Reshaping a nanobody against an Asgard DNA-binding protein

The surface our nanobody covers is made of two helical stretches and the loop between them, where leucines, an isoleucine and a valine lie among charged and polar side chains. It belongs to DRP02_07405, a DNA-binding protein from the Asgard group.

Here is the target: MIKMSEDPELETLRKKRAAELEAQAQAQAEAAAQKAEIDAQKAMILRQILTPQARDRLANIKIARPEFAESLENQLISLASRGNLRGQVTEEQLIEILKRLQLGKRESTIEFKRK

And here is the starting nanobody: QVQLVESGGGLVQAGGSLRLSCAASGRTSSINVMGWYRQAPGKQRELVAAINSGGSTIYGDFVKGRFTISRGNAKNTVYLQMNSLSVEDTAVYYCAAVPSVPSLTLQLQILIPDYWGQGTQVTVSS

Backbone model:
């Protein structure tokens, strides 16, 4: 049983490595908790500013195009935080917004026409 | 079918002022909302100010009372008076217009401009 121990310097390296992995895991857990809190705050605001049907529509879009949906959510939240939204955004209004954003995404919006 | 032409950009010292103008031409009778957006290098385009035909306005959060949008009557022209400029205001400023969309309010129409100008550079030196 004398060979249970490793080189003292090797044991120190393993101990240091284990501490680094634990610190990384803790930092990842803290970042995930912070993101979850932010997501919960956004969801609370979206429930106030979107009708149930509009929320369902946006949730379906988020499955297929998560970055696009999140950008729109953030813009709507920004409008609400300034007190500029009166009433809830309906599904019909959201569909109209989505149609026009998808057209703008396909075309350059900086071009101008001559003649 | 609507053309927008910006003017008034340029170089200005921090603390200074500029006045931007945008003239719409073409089939302008359907335009309800006109406004200004800006884009700095590496950033997303953002609302600066918008105004509808009834005179209602909306401003981006960063404006903080420093800018004023106004609308000329007969020319489909909007102006942006920019005061107390800082280096963070350096960007390309775009004029934009939204046709009337009866189902949307001003606050929602600003998300979906259909027409854009070429842009005018505003550079603020320290």
């Amino acid at each position: 049983m004398i060979k249970m121990s490793e080189d003292p310097e090797l044991e120190t390296l393993r101990k240091k490595r284990a501490a680094e992995l634990e610190a990384q895991a803790q930092a990842q857990a803290e970042a995930a908790a912070q993101k979850a809190e932010i997501d919960a705050q956004k969801a609370m605001i979206l429930r106030q500013i979107l009708t149930p049907q509009a929320r369902d529509r946006l949730a379906n879009i988020k499955i297929a195009r998560p970055e696009f949906a999140e950008s729109l959510e953030n813009q709507l939240i920004s409008l609400a935080s300034r007190g500029n939204l009166r009433g809830q955004v309906t599904e019909e209004q959201l569909i109209e917004i989505l149609k026009r954003l998808q057209l703008g995404k396909r075309e350059s919006t900086i071009e101008f026409k001559r003649k | 079918q609507v053309q927008l032409v910006e003017s008034g950009g340029g170089l200005v010292q921090a603390g200074g002022s500029l006045r931007l103008s945008c003239a719409a031409s073409g089939r302008t009778s359907s335009i309800n909302v006109m406004g200004w957006y800006r884009q700095a290098p590496g950033k997303q385009r953002e609302l600066v100010a918008a105004i509808n035909s009834g005179g209602s306005t909306i401003y981006g959060d960063f404006v903080k009372g420093r800018f004023t949008i106004s609308r000329g009557n007969a020319k489909n022209t909007v102006y942006l008076q920019m005061n107390s400029l800082s280096v963070e205001d350096t960007a390309v400023y775009y004029c934009a217009a939204v046709p009337s969309v009866p189902s949307l309010t001003l606050q929602l129409q600003i998300l979906i401009p259909d027409y854009w100008g070429q842009g005018t550079q505003v550079t603020v030196s320290s």

We number sequentially along each chain, without an antibody scheme. Most contacts come from the binder's CDR3 loop, and each trial alters the incumbent, our best design so far. All structures and binding effects here are computed, not measured.

We begin in CDR3 with P99->E and L108->W. The proline grazes target R100, while the leucine rests against target L85, V89, Q93 and I97. The pair makes predicted binding worse, and no reliable pose emerges. Tryptophan may be too bulky here, though the glutamate could also matter.

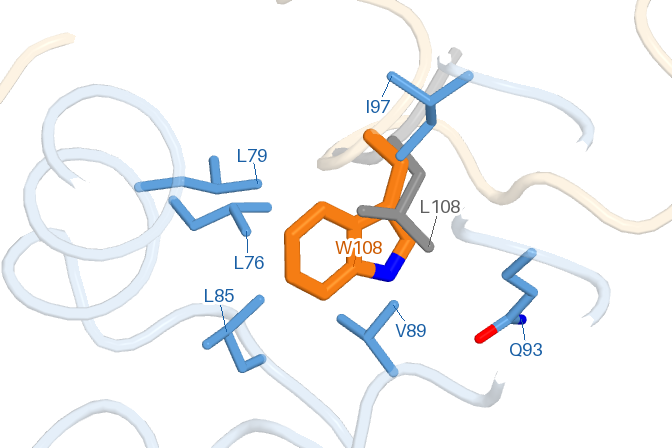
L108->W near target L85, V89 and I97, with the old side chain gray, the new one orange and target residues blue. Throughout, dashed lines are the polar contacts of just the one model drawn; the description keeps to bonds found in a majority of the models.

Next comes S103->D, at a CDR3 serine whose backbone hydrogen-bonds to target Q93. Predicted binding is lower. The new contacts are uncertain, but aspartate plausibly repels the nearby target E96.

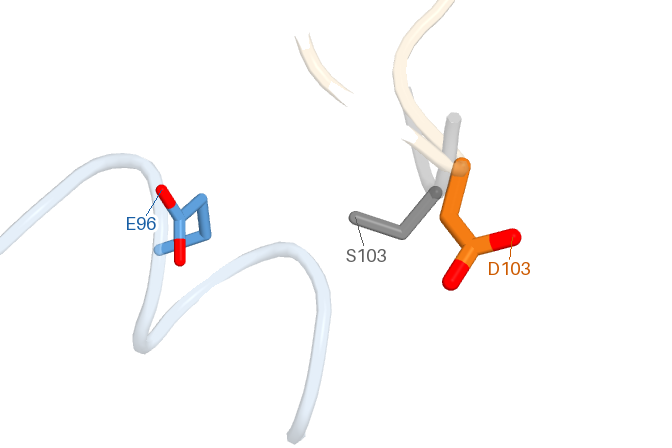
S103->D beside target E96.

Now take Q107->V, where the CDR3 glutamine lies against target N84. This binder is expected to bind about as strongly as the incumbent, so we keep glutamine. Valine reaches target L79 as well as N84, without an evident benefit.

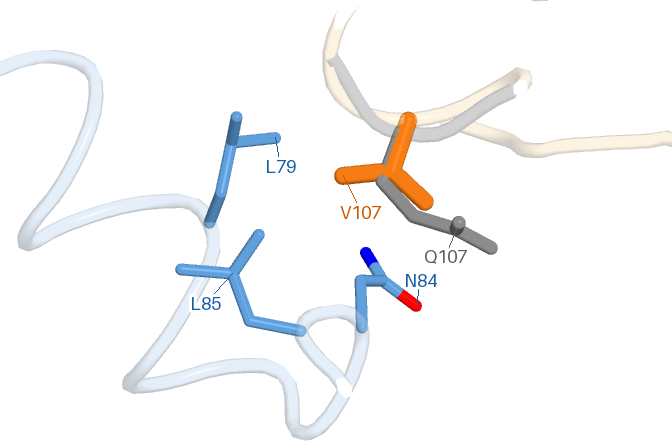
Q107->V with target L79, N84 and L85.

L108->Y and I112->V alter the leucine on the target's hydrophobic patch and a CDR3 isoleucine touching target I97, R100 and L101. Together they weaken modelled binding, leaving no dependable pose. The tyrosine ring may fit poorly, but this trial cannot separate the two.

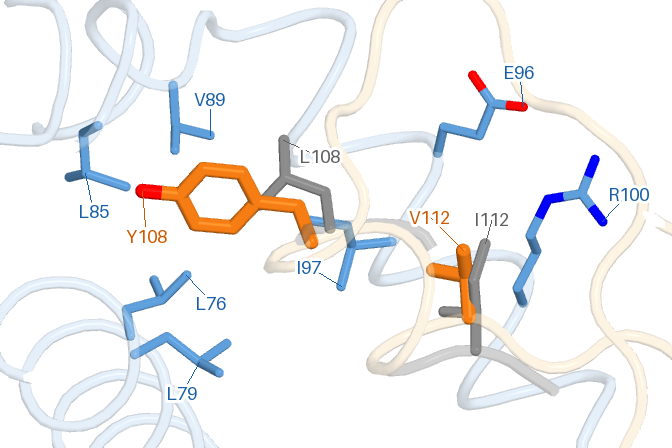
L108->Y and I112->V among target L85, V89, I97 and R100.

We then combine L104->D, L108->D and I112->V. Binder L104, also in CDR3, touches target Q93, E96 and I97, and all three old residues share I97. Computed binding is lower, with the pose unresolved. Burying two carboxylates against a largely nonpolar surface would probably be costly.

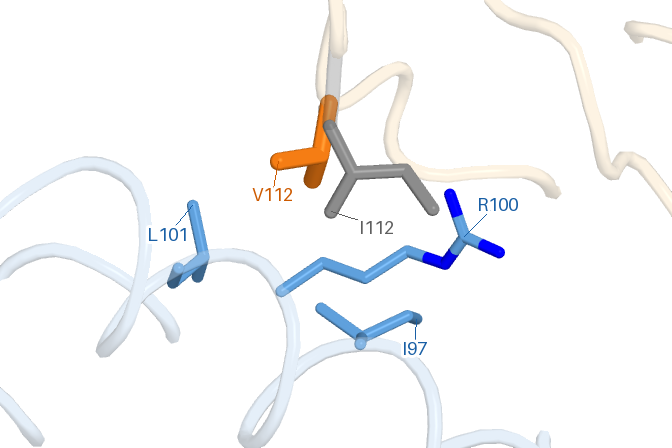
I112->V, overlaid on the earlier pose, with target I97, R100 and L101.

L104->M and L108->G replace the same two leucines over target Q93 and I97. This variant is predicted to bind more weakly than the incumbent and cannot be placed reliably. Glycine removes a packing side chain and loosens the backbone, a plausible cause, though methionine's share is unknown.

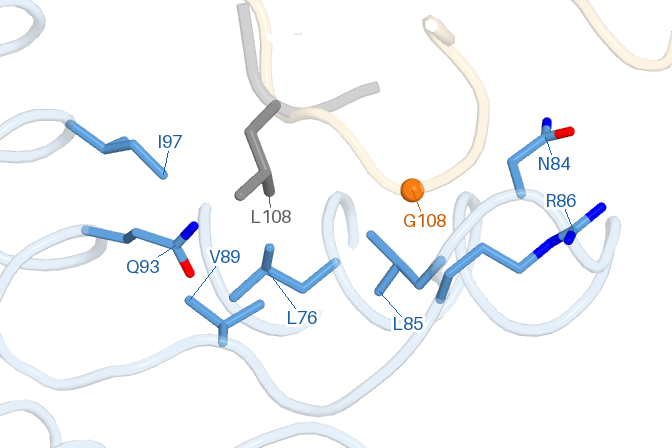
L108->G, overlaid on the earlier pose, with target L85, V89, Q93 and I97.

Consider P99->K, Q107->K and I110->E, all in CDR3. The glutamine meets target N84, while the proline and isoleucine only brush target R100 and L79, respectively. The trio worsens predicted binding, and its pose is uncertain. The lysines might be unwelcome near target R100 and R82.

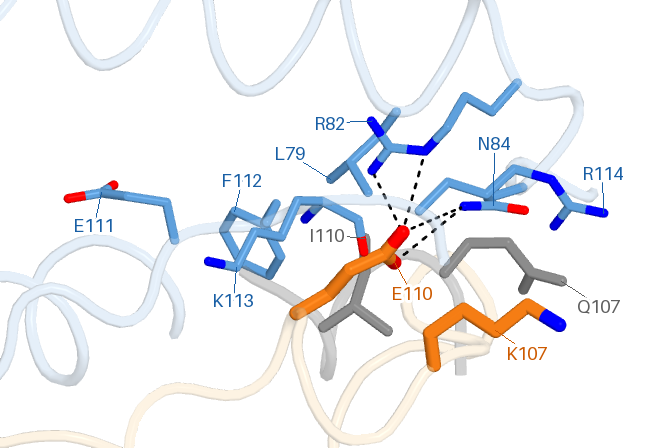
I110->E and Q107->K with target L79, R82 and N84.

Still working from the starting design, we try P99->L and V101->S. The proline skims target R100, and the CDR3 valine leans on target E96. Predicted binding is higher, and both substitutions carry forward. Binder L99 makes a backbone hydrogen bond to target R100, S101 hydrogen-bonds to target E96, and the unchanged S103 now meets target E92. A hydroxyl suits a carboxylate neighbor, and losing proline may let the loop settle, but neither substitution is tested alone.

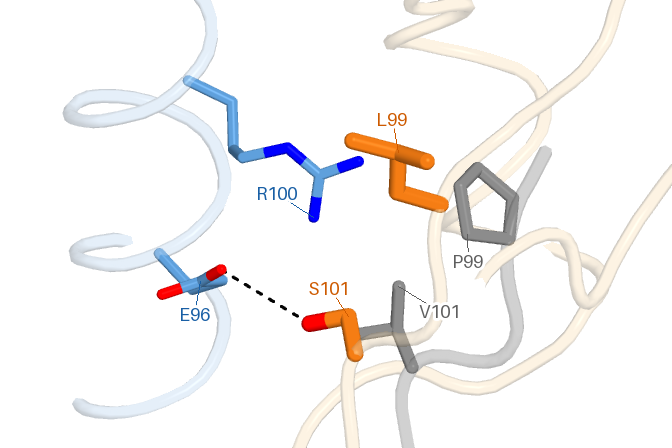
V101->S and P99->L with target E96 and R100.

L104->K and I110->S replace the leucine on target Q93, E96 and I97 and an isoleucine lightly touching target L79 and T109. This binder is expected to bind far more weakly than the incumbent. No trustworthy pose results. Lysine might have paired with target E96, but losing two hydrophobic side chains may outweigh that.

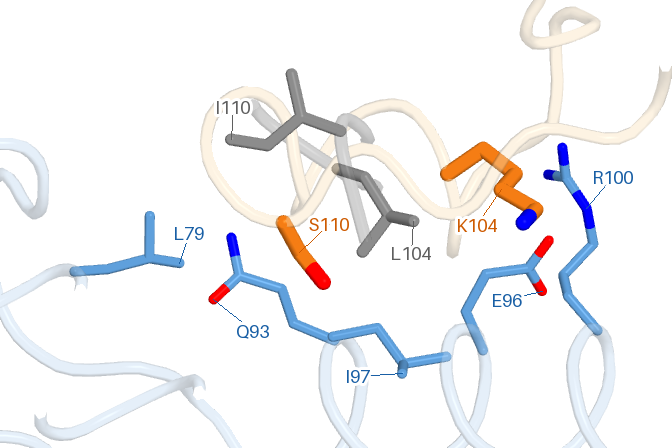
L104->K and I110->S, overlaid on the earlier pose, with target L79, Q93, E96 and I97.

With S101->K and L111->T, we change the serine bonded to target E96 and a CDR3 leucine lying on target Q75 and L79. These make modelled binding far worse, with no settled pose. Threonine probably covers less of that helix, and lysine may not reproduce serine's short hydrogen bond.

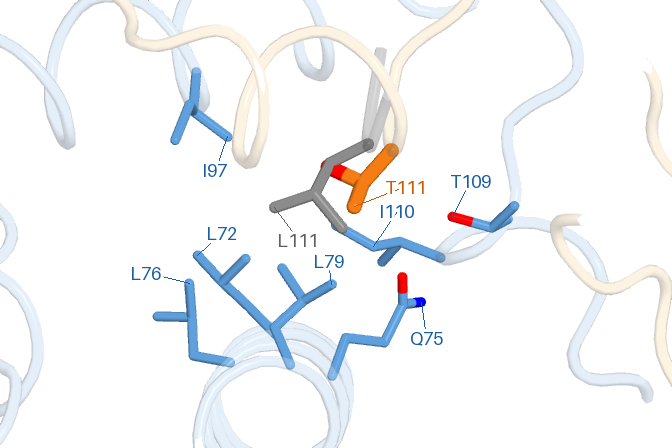
L111->T, overlaid on the earlier pose, with target Q75, L76 and L79.

Next are Y59->N, L104->K and L108->W. The CDR2 tyrosine just reaches target N84, and both leucines contact target Q93 and I97. Predicted binding is far lower, and the new contacts cannot be assigned. Charge and bulk in place of the leucines seem likelier causes than the peripheral tyrosine's loss.

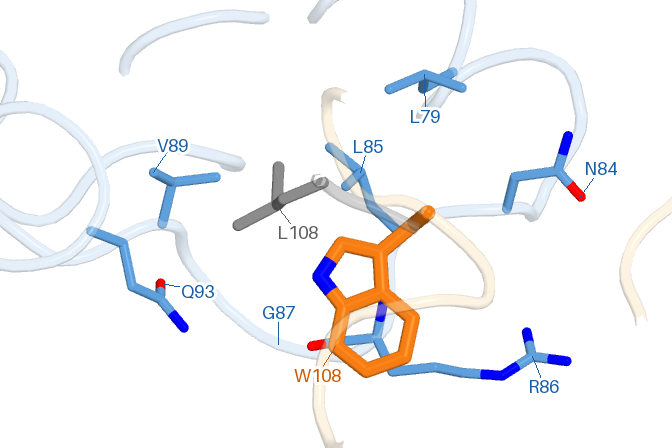
L108->W, overlaid on the earlier pose, with target L85, V89 and Q93.

S103->V returns us to the serine that touches target E92 and bonds through its backbone to target Q93. This binder is predicted to bind more strongly than the incumbent and replaces it. Valine keeps the bond and nestles against target E92, Q93 and E96, while binder S100 gains a backbone hydrogen bond to target R100. Valine probably covers the carbon stems of these polar side chains without the charge that aspartate brings.

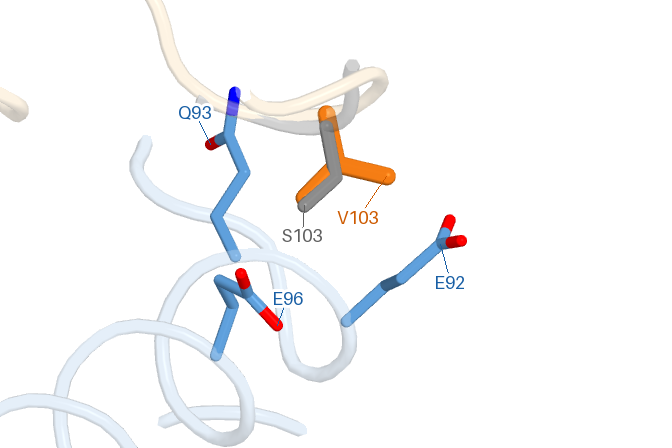
S103->V with target E92, Q93 and E96.

Now we apply Y59->M, T105->P and Q107->V. The tyrosine grazes target N84, the CDR3 threonine grazes target Q93, and the glutamine sits against N84. The set improves computed binding, and all three stay. Binder V107 contacts target L79, N84 and L85, whereas M59 and P105 only skim target R82 and Q93, respectively. Broader packing or a stiffer loop may help, but since valine alone was neutral earlier, we cannot single it out.

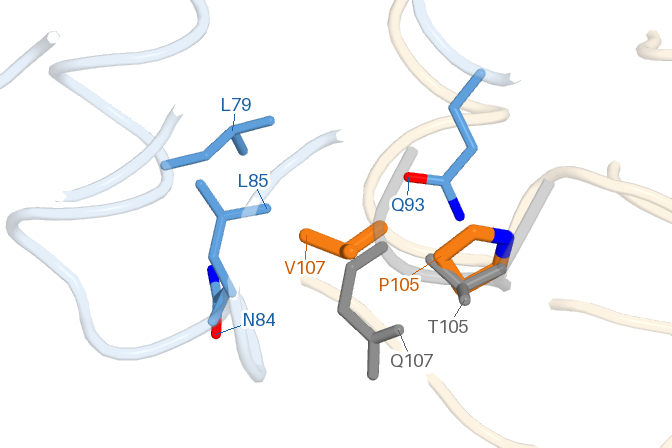
Q107->V and T105->P with target L79, N84, L85 and Q93.

P105->Q, V107->H and L111->Y change that proline near target Q93 and two residues that share target L79. Predicted binding is far lower, without a credible pose. Two larger, more polar rings may crowd this spot, and the loop may also lose stiffness.

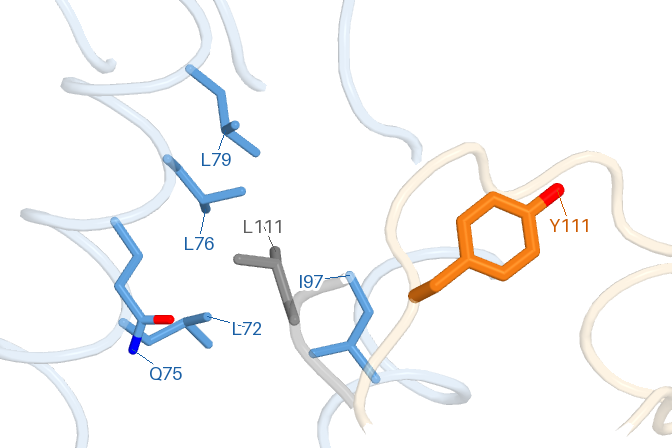
L111->Y, overlaid on the earlier pose, with target Q75, L76 and L79.

Then come S101->K and V103->S. By now binder S101 only brushes target E96 and R100, while V103 lies on target E92 and E96 and keeps its backbone bond to Q93. The variant is expected to bind far more weakly than the incumbent. Lysine presses against the likewise positive target R100, and binder L99 loses its bond to that arginine. Repulsion and lost valine packing probably outweigh the gains: hydrogen bonds from binder S103 to target E96 and binder D61 to target S78, and contact between binder I110 and target L79.

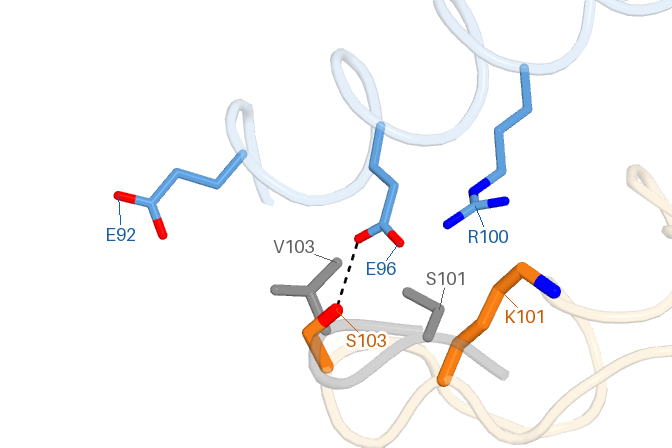
V103->S and S101->K with target E92, E96 and R100.

L104->I and V107->A alter the leucine on target Q93, E96 and I97 and the valine on target L79, N84 and L85. They make predicted binding worse. Isoleucine loses target Q93, and alanine retains only target N84, suggesting that shape and reach matter even among nonpolar side chains.

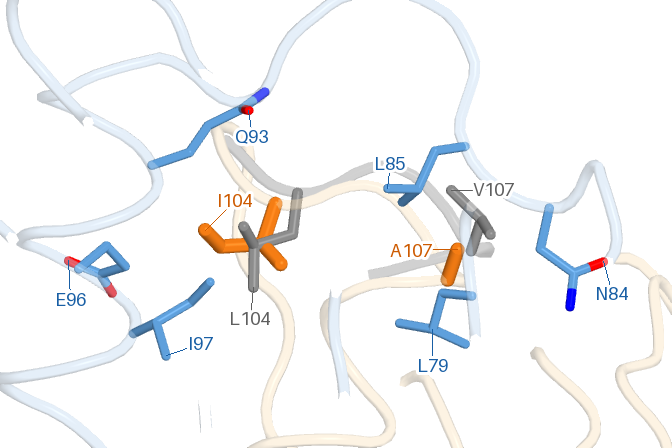
L104->I and V107->A with target L79, N84, L85, Q93, E96 and I97.

N32->D and I112->V involve a CDR1 asparagine with no consistent target contact and the isoleucine on target I97, R100 and L101. Predicted binding is higher, and both are kept. Valine holds the same partners, aspartate finds no steady one, and binder L108 loses target L85, so the contacts do not explain the gain. Still, valine is tolerated here, which suggests that its companion substitutions caused the earlier losses.

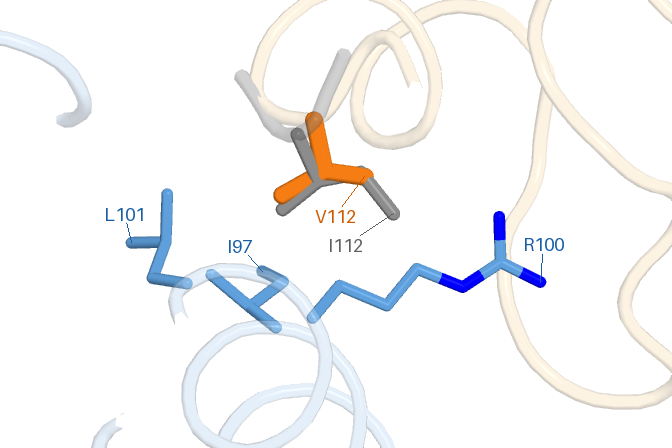
I112->V with target I97, R100 and L101.

That gives us the best design overall: QVQLVESGGGLVQAGGSLRLSCAASGRTSSIDVMGWYRQAPGKQRELVAAINSGGSTIMGDFVKGRFTISRGNAKNTVYLQMNSLSVEDTAVYYCAAVLSSPVLPLVLQILVPDYWGQGTQVTVSS

It carries N32->D, Y59->M, P99->L, V101->S, S103->V, T105->P, Q107->V and I112->V. It is predicted to bind far better than the start, with moderate confidence in the modelled interface.

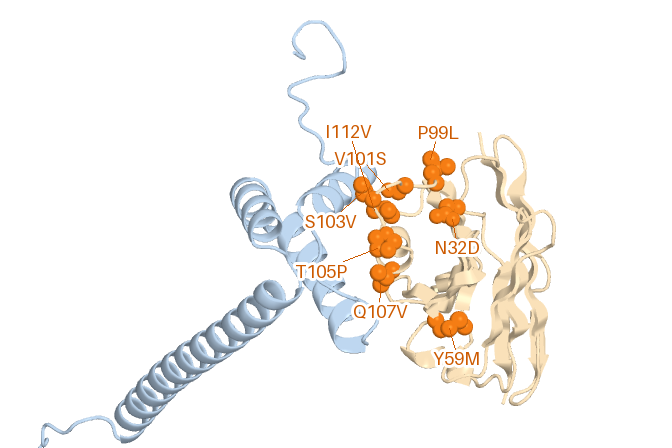
The final complex, with the target pale blue, the binder pale orange and side chains that differ from the start as orange spheres.

So what does this target want? The predictions favor a CDR3 face of medium-sized aliphatic side chains. Binder L104, L108 and V112 gather around target I97, V107 and L111 cover target L79, and V103 lies along target E92 and E96. Polar contacts frame this face: target R100 takes backbone hydrogen bonds from binder L99 and S100 and a salt bridge from binder D114, while target Q93 bonds to the backbone of V103. Outside CDR3, binder I58 meets target N84 and framework D61 pairs with target R82, although no trial varies them.

The predictions also favor a small polar residue at binder position 101. They disfavor aspartate at 103 and, with the caution that these substitutions come in combinations, lysine at 101, charge at 104 or 108, aromatic rings at 107, 108 or 111, and trimming those three positions to smaller side chains.